How can a small protein grip a surface that mixes exposed greasy side chains with positive charges? This site on threonylcarbamoyl-AMP synthase from Gammaproteobacteria offers a tryptophan and a leucine at the start of one helix, and a proline, a leucine and arginines in and around another. A binder has to cover the nonpolar atoms while leaving the polar ones with water or a partner.

The target sequence: MPTSLWHIQQASRVVRQGGVIAYPTEAVWGVGCDPANDAAIQRILELKSRPAHKGLVVVAADLSQLNDWLLPLHDDDLAQITPTWPGPVSWVLPCKPEVSSLLRGQHDSLAVRISDHPLVRALCLEVGPLVSTSANPAGKEPARTPLRVRQYFRDQLDAIVPGQLGGNAQPSQIRTLDGQRLR

The starting design, a two-helix minibinder of 63 residues: MTELEKAYEAFEKKEEVLSEEHDKLFIEFIATGDKKVYKKLYKARKKLQKLKAKIQKIIAKYQ

The two are predicted to dock like this:
């Protein structure tokens, strides 16, 4: 079932107004917001009881959406990154100093991913990059259904976008340019 | 299936029907600018907003 225009329009309005949305991703349900809005990011951290120093992933529909967030990448780094995208790999990349510490944690880098999920791509094409983290409070399993999302967060989410998970068993891998696999 | 799960499925079916109707009306309004179509679009949007409020109340009851 393709994503309804109604749901994309409502999610876009919410994100632009600094709200928090839930949406299905490749493996689990996620929560997200405008990565330029610190108050919205703080709400996500509070909903999840997540320490700010751990940072958060930002998803986009294509690499060009990340130009305002990342420092320029060398061609050798691009050659390593681009074959994995769109796909289930997040890369920790050097970011501009203006990027919120709520996103980058204690690092000078940001975890980013170009999603292959049609709904995530449609959202990002409409609103730009989105914060993306699993839809669960600390200590709970990530939500795999929209009902579980609503049970976890109730009326604390401003929109929940219906759709199907992408069939991956696990959330995305996180890699660094020096070859470390952080998960 | 639990009673909550059955209620949620019923909500999802209604949401799908209403959102499909919304989308058809939206596309028609963009193409025509017809004021009568806009009135129907406005009503469809109100029904979707009420349905959202209804499922939130149902979820709250099962706490």
């Amino acid at each position: 079932m393709p994503t309804s225009l109604w749901h994309i329009q409502q999610a876009s309005r919410v994100v632009r107004q600094g709200g928090v949305i839930a949406y299905p991703t490749e493996a689990v349900w996620g929560v997200g917001c405008d990565p330029a809005n610190d108050a919205a990011i703080q709400r996500i951290l509070e909903l999840k009881s997540r320490p700010a120093h751990k940072g958060l992933v930002v998803v986009a529909a294509d690499l060009s959406q990340l130009n305002d967030w990342l420092l320029p990448l060398h061609d050798d780094d691009l050659a390593q990154i681009t074959p994995t995208w769109p796909g289930p790999v997040s890369w920790v990349l050097p970011c501009k100093p203006e990027v919120s510490s709520l996103l980058r944690g204690q690092h000078d880098s940001l975890a980013v991913r170009i999603s292959d999920h049609p709904l995530v791509r449609a959202l990002c094409l409409e609103v730009g990059p989105l914060v993306s983290t699993s839809a669960n409070p600390a200590g709970k399993e990530p939500a795999r259904t929209p009902l579980r999302v609503r049970q976890y967060f109730r009326d604390q989410l401003d929109a929940i976008v219906p759709g199907q998970l992408g069939g991956n068993a696990q959330p995305s891998q996180i890699r660094t340019l020096d070859g470390q696999r952080l998960r | 299936m639990t009673e909550l799960e059955k209620a949620y499925e019923a909500f999802e079916k209604k949401e799908e029907v209403l959102s499909e109707e919304h989308d058809k009306l939206f596309i028609e309004f963009i193409a025509t600018g017809d004021k009568k179509v806009y009135k129907k679009l406005y009503k469809a949007r109100k029904k979707l907003q009420k349905l959202k409020a209804k499922i939130q109340k149902i979820i709250a009851k099962y706490q």

However reasonable they seem, the structures and binding effects here are all computed, not measured. Each round edits the current lead, the best design so far.

What does E20F/D23F/I27Y do to the starting design? Binder E20 grazes target M1, and binder I27 rests on target L5. Binder D23 hydrogen-bonds to target S4 and the backbone of L5 and W6.

The variant is predicted to bind more weakly and is set aside. The binder shifts, with both new phenylalanines against target W6 and its Y27 just reaching target R13. Phenylalanine cannot make aspartate's hydrogen bonds, a plausible part of the cost.

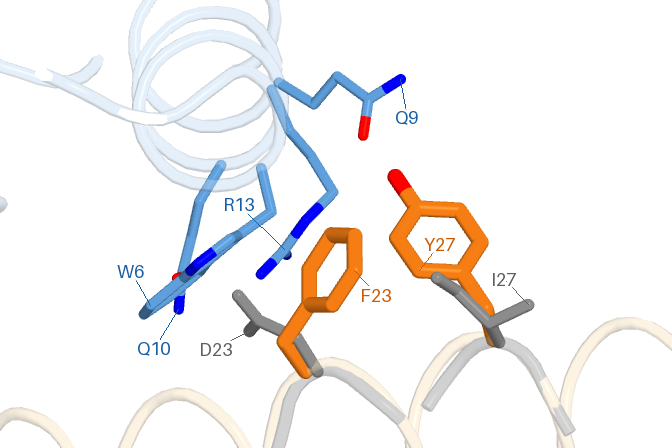
D23F/I27Y near target W6, Q9, Q10 and R13, with the old binder overlaid on the new pose, old side chains gray, new ones orange and target residues blue. Each close-up shows one of several predicted models, with close polar atoms joined by dashes; a bond that most other predictions lack is treated as absent in the text.

How does H22Q/A60D fare? Binder H22 lies against target W6, while binder A60 only brushes target R154.

This pair is predicted to bind more tightly and becomes the current lead. Binder Q22 stays against target W6 and adds a hydrogen bond to it, and binder D60 forms a salt bridge with target R154. Binder S19 also gains a hydrogen bond to target H7. Better polar pairing probably explains the gain, though neither edit is tested alone.

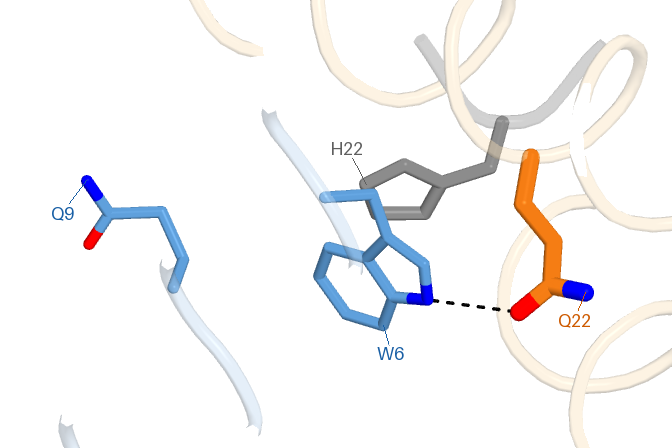
H22Q beside target W6 and Q9.

What follows from Y8I/R45T/Q63E? Binder Y8 covers target P146, L147 and R150, hydrogen-bonding to the arginine. Binder R45 hydrogen-bonds to target Q10, and binder Q63 to the backbone of target Q151.

The design is far less likely to bind, by the model, and is dropped. It has no reliable placement, so its contacts cannot be read. Losing tyrosine's broad ring and hydroxyl is one possible cause.

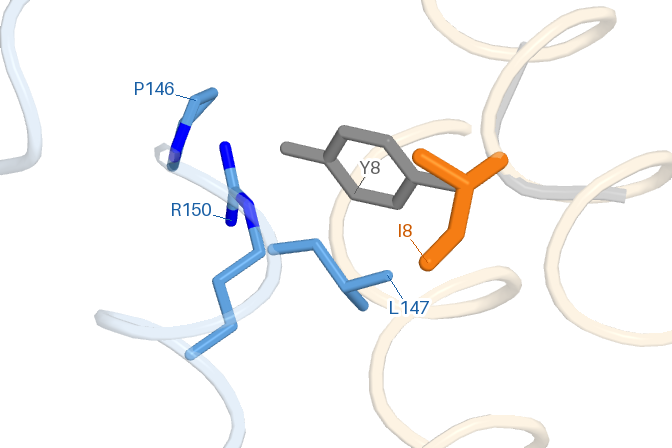
Y8I overlaid on the earlier pose, with target P146, L147 and R150.

Does L41Y/Q63K help or hurt? Binder L41 sits against target W6, and binder Q63 bonds to the backbone of target Q151.

The pair is expected to hurt badly, so the current lead stands. No trustworthy pose emerges. Tyrosine may fit poorly in leucine's space, or lysine may be unwelcome near the target's arginines.

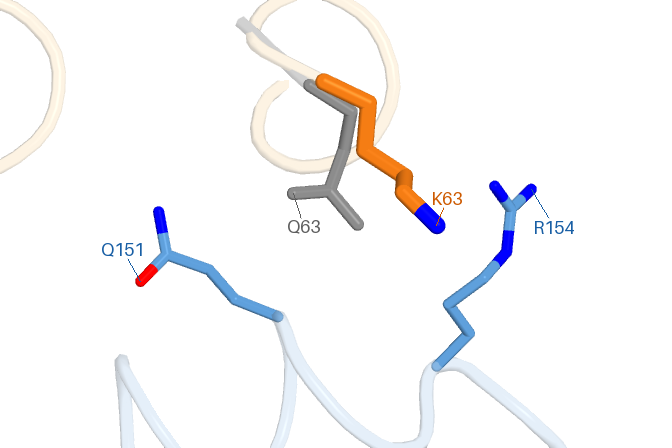
Q63K with target Q151 and R154.

What about E16V/D23E/L41P? Binder E16 and L41 touch target M1 and W6 respectively, and binder D23 holds target S4 and the adjoining backbone.

This combination underperforms in silico and is not kept. Binder V16 and P41 make no lasting target contact, while binder E23 leans on target W6 without the old hydrogen bonds. Backbone NH groups at the start of a helix need precisely placed acceptors, and glutamate may be too long. Proline could also distort the binder's second helix.

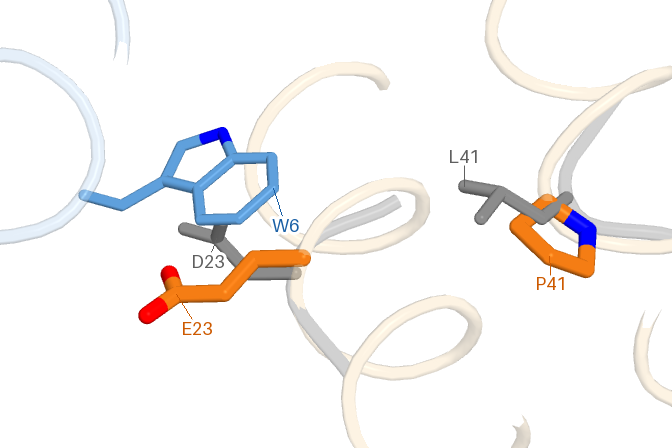
D23E/L41P around target W6, with the old binder overlaid on the new pose.

How does Y8W/F26S/D60Q compare with the current lead? Binder Y8 spans target P146, L147 and R150, binder F26 covers target L5, W6 and Q9, and binder D60 pairs with target R154.

It is predicted to bind much more weakly and is discarded. With no dependable pose, the cause stays open: the edits enlarge one ring, remove another and neutralize a salt-bridge partner.

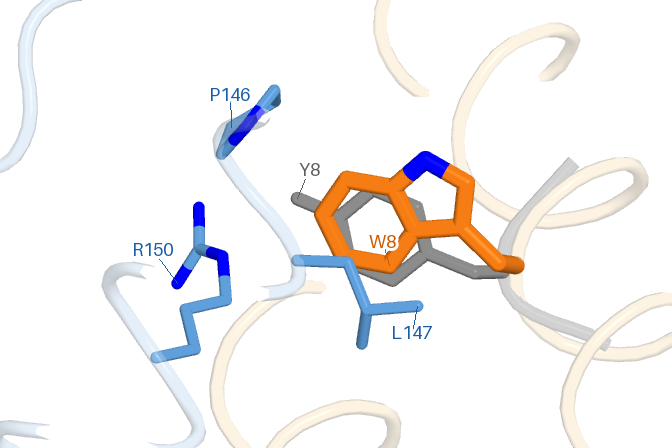
Y8W overlaid on the earlier pose, beside target P146, L147 and R150.

What is the effect of F11V/D23S/L48F? Binder F11 rests on target R150, binder D23 bonds to target S4 and the backbone of L5 and W6, and binder L48 skims target H7.

The set is predicted to be very harmful and is left behind. Binder F48 settles against target H7, but binder V11 loses the arginine. Binder S23 keeps only the bond to target S4, suggesting that serine is too short to engage the backbone as well.

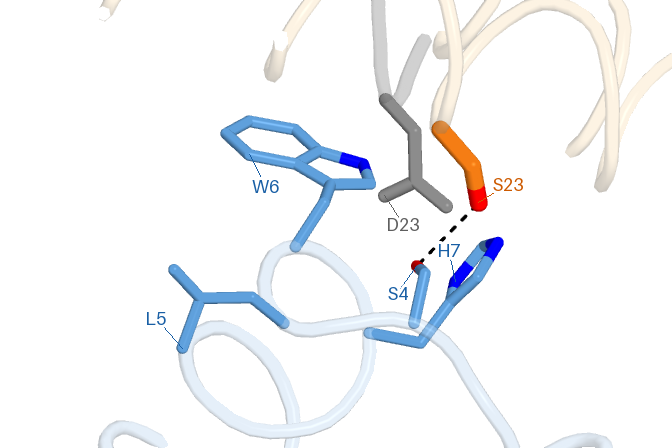
D23S with target S4, L5, W6 and H7.

Where does E5D/E12R/F26E leave the design? Binder E5 and E12 lightly touch target L147 and P146 respectively, while binder F26 lies across target L5, W6 and Q9.

By the model, it is much less likely to bind, and the current lead stays. Its placement is uncertain, but putting a carboxylate where a ring covers leucine and tryptophan is a likely liability.

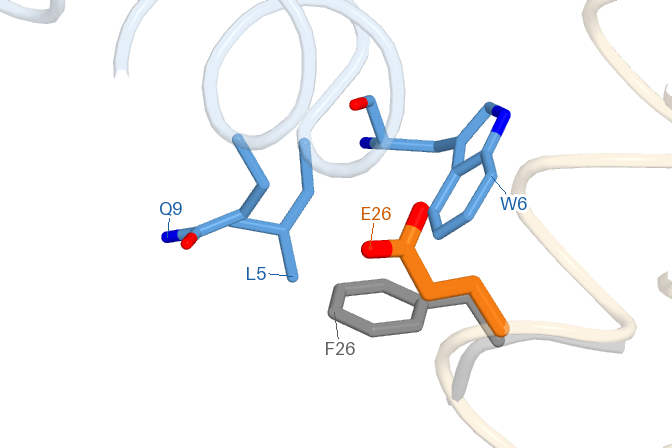
F26E overlaid on the earlier pose, with target L5, W6 and Q9.

What happens with Y8I/I59Y? Binder Y8 and I59 both contact target L147 and R150, with the tyrosine also reaching target P146 and the isoleucine target Q151.

The swap underperforms severely in silico and is rejected. The binder adopts a different pose, in which neither new residue steadily touches the target. The pair's composition is unchanged, so the fit seems to depend on where each shape sits.

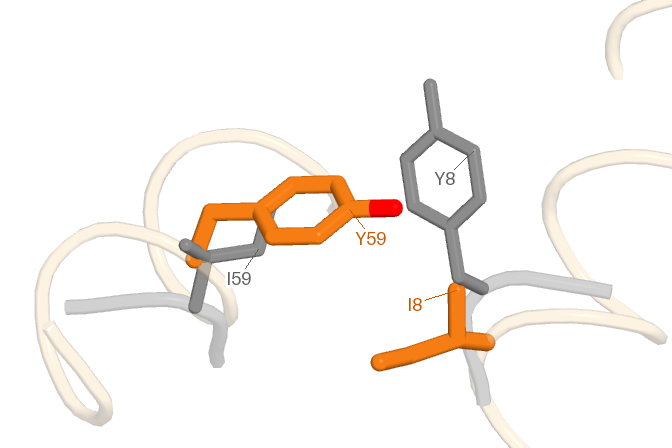
Y8I/I59Y with the old binder overlaid on the new pose and no target residue near enough to draw.

How does the design respond to F11Y/F26A/L41S? Binder F11 meets target R150, binder F26 covers target L5, W6 and Q9, and binder L41 adjoins the same tryptophan.

Predicted binding is far weaker, and the edits are dropped. Binder Y11 hydrogen-bonds to target R150, but binder A26 and S41 fall out of steady contact. Lost nonpolar cover around target W6 probably outweighs the new bond.

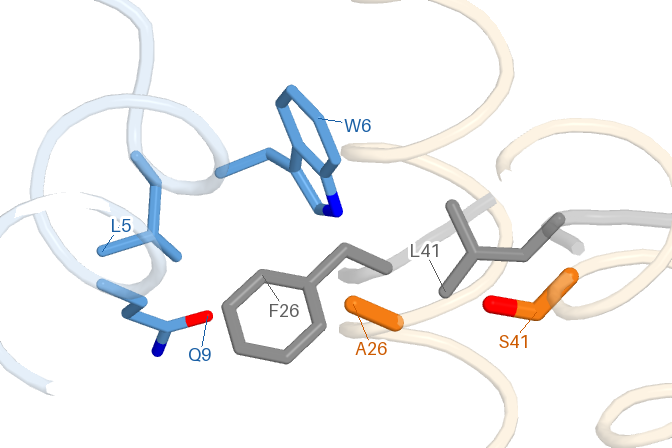
F26A/L41S near target L5, W6 and Q9.

What comes of F26Y/Y42M/R45N? Binder F26 lies over target L5, W6 and Q9, binder Y42 has no regular target partner, and binder R45 hydrogen-bonds to target Q10.

This variant outperforms the current lead in silico and replaces it. Binder Y26 preserves the ring's contacts, while binder M42 presses against target W6 and binder N45 grazes it. Binder I27 gains contact with target L5, although binder Q22 loses its hydrogen bond to target W6. Flexible methionine may improve the cover around the tryptophan, but the credit belongs to the set.

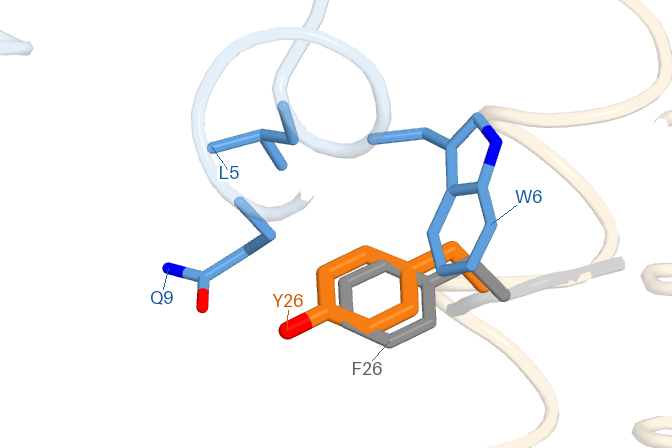
F26Y with target L5, W6 and Q9.

Which way does L41F/Q56Y move the prediction? Binder L41 touches target W6, while binder Q56 bonds to the backbone of target R150 and lies along target R154.

These edits are expected to hurt greatly and are not adopted. Binder Y56 contacts both arginines, hydrogen-bonding to target R150 and the backbone of R154. However, binder F41 loses hold of target W6, and binder S19 parts from target M1 and H7. Larger rings may disturb the binder's fit across the two patches.

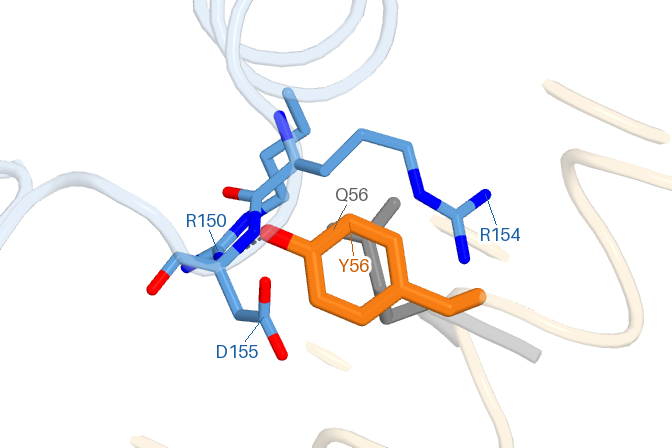
Q56Y beside target R150, R154 and D155.

What does V17A/S19A/K39R do? Binder V17 and K39 have no persistent target contact, while binder S19 touches target M1 and hydrogen-bonds to target H7.

The edits are predicted to be harmless but bring no clear gain, so the current lead remains. Binder A19 still touches target M1, and the other two stay off the interface. The serine's hydrogen bond appears dispensable.

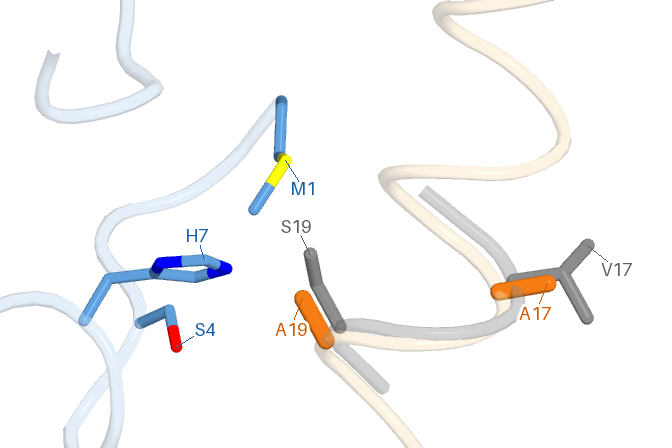
V17A/S19A with target M1, S4 and H7.

How does E15Y/S19Q/K52Y turn out? Binder E15 rests on target P162, binder S19 meets target M1 and H7, and binder K52 just reaches target R150.

The model makes this variant far less likely to bind, and it is set aside. There is no credible pose to explain why. All three side chains become bulkier, so crowding is a possibility.

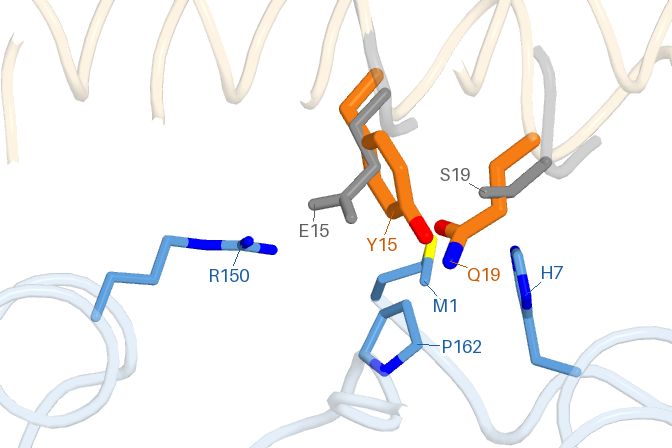
E15Y/S19Q overlaid on the earlier pose, with target M1, H7, R150 and P162.

What should be expected of E16L/Q56A/Q63R? Binder E16 touches target M1, and binder Q56 and Q63 hydrogen-bond to the backbone of target R150 and Q151 respectively.

The design is predicted to bind more weakly and is not carried forward. Binder L16 keeps contact with target M1, but binder A56 disengages and binder R63 only brushes target R154. The lost backbone bonds, and perhaps repulsion between arginines, could account for this.

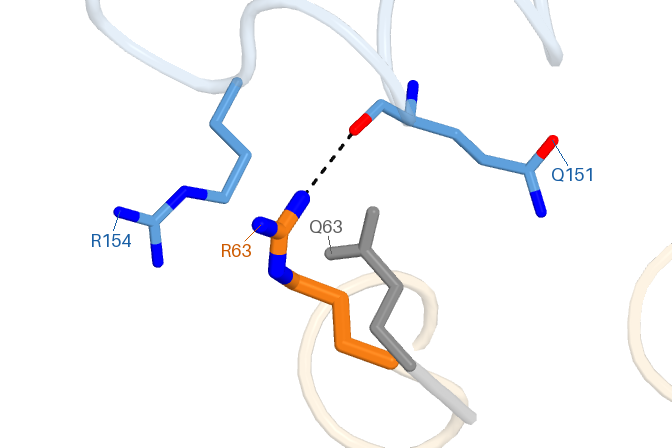
Q63R near target Q151 and R154.

How does D23N/K39R/K52T fare? Binder D23 bonds to target S4 and the backbone of L5 and W6, binder K39 lacks a steady target partner, and binder K52 skims target R150.

It performs about the same in silico, leaving the current lead in place. Binder N23 keeps the backbone bonds but not the one to target S4. Contacts at the other edited positions are unchanged, and binder E15 gains a salt bridge with target R150. Asparagine matches aspartate's length, which suggests that geometry matters more than charge here.

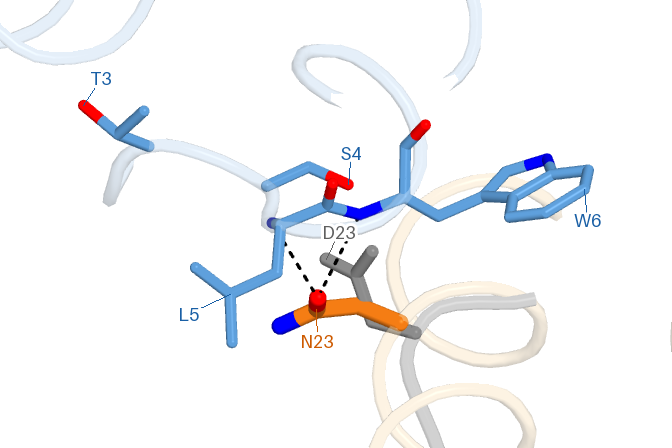
D23N with target T3, S4, L5 and W6.

The best design overall carries H22Q/F26Y/Y42M/R45N/A60D and is predicted to bind far more tightly than the start, with a confidently modelled interface.

Its sequence: MTELEKAYEAFEKKEEVLSEEQDKLYIEFIATGDKKVYKKLMKANKKLQKLKAKIQKIIDKYQ

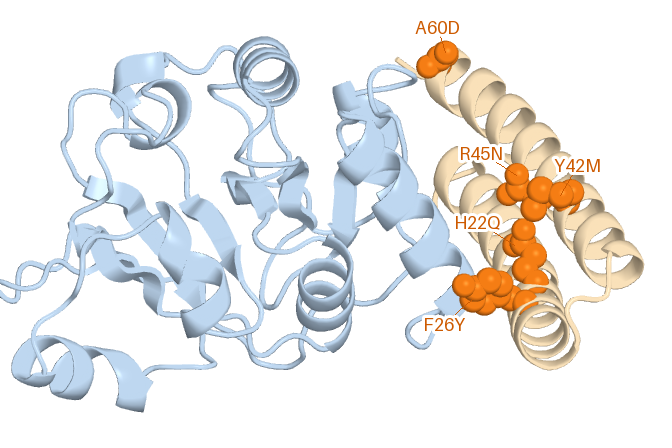
The whole final complex, with the target pale blue, the binder pale orange and side chains that differ from the start as orange spheres.

What, then, does this target want? Around target L5 and W6, the predictions favor a largely nonpolar cover from the binder: phenylalanine or tyrosine at 26 and leucine at 41, accompanied in the best design by Q22, I27 and M42. They also favor aspartate or asparagine at binder position 23, to accept hydrogen bonds from the backbone where the target helix begins.

Along the target patch from P146 to R154, they favor binder Y8, F11 and I59 against the nonpolar surface, including the arginine's long side chain. Binder Q56 and Q63 supply bonds to the target backbone, and binder D60 offers a negative charge to target R154.

The predictions disfavor small or charged residues at binder position 26, a different length at 23, and every replacement tried at 8, 11, 41, 56, 59 and 63. They tolerate alanine at 17 and 19, arginine at 39 and threonine at 52. Because the edits always come in groups, each of these preferences is an inference from combined changes.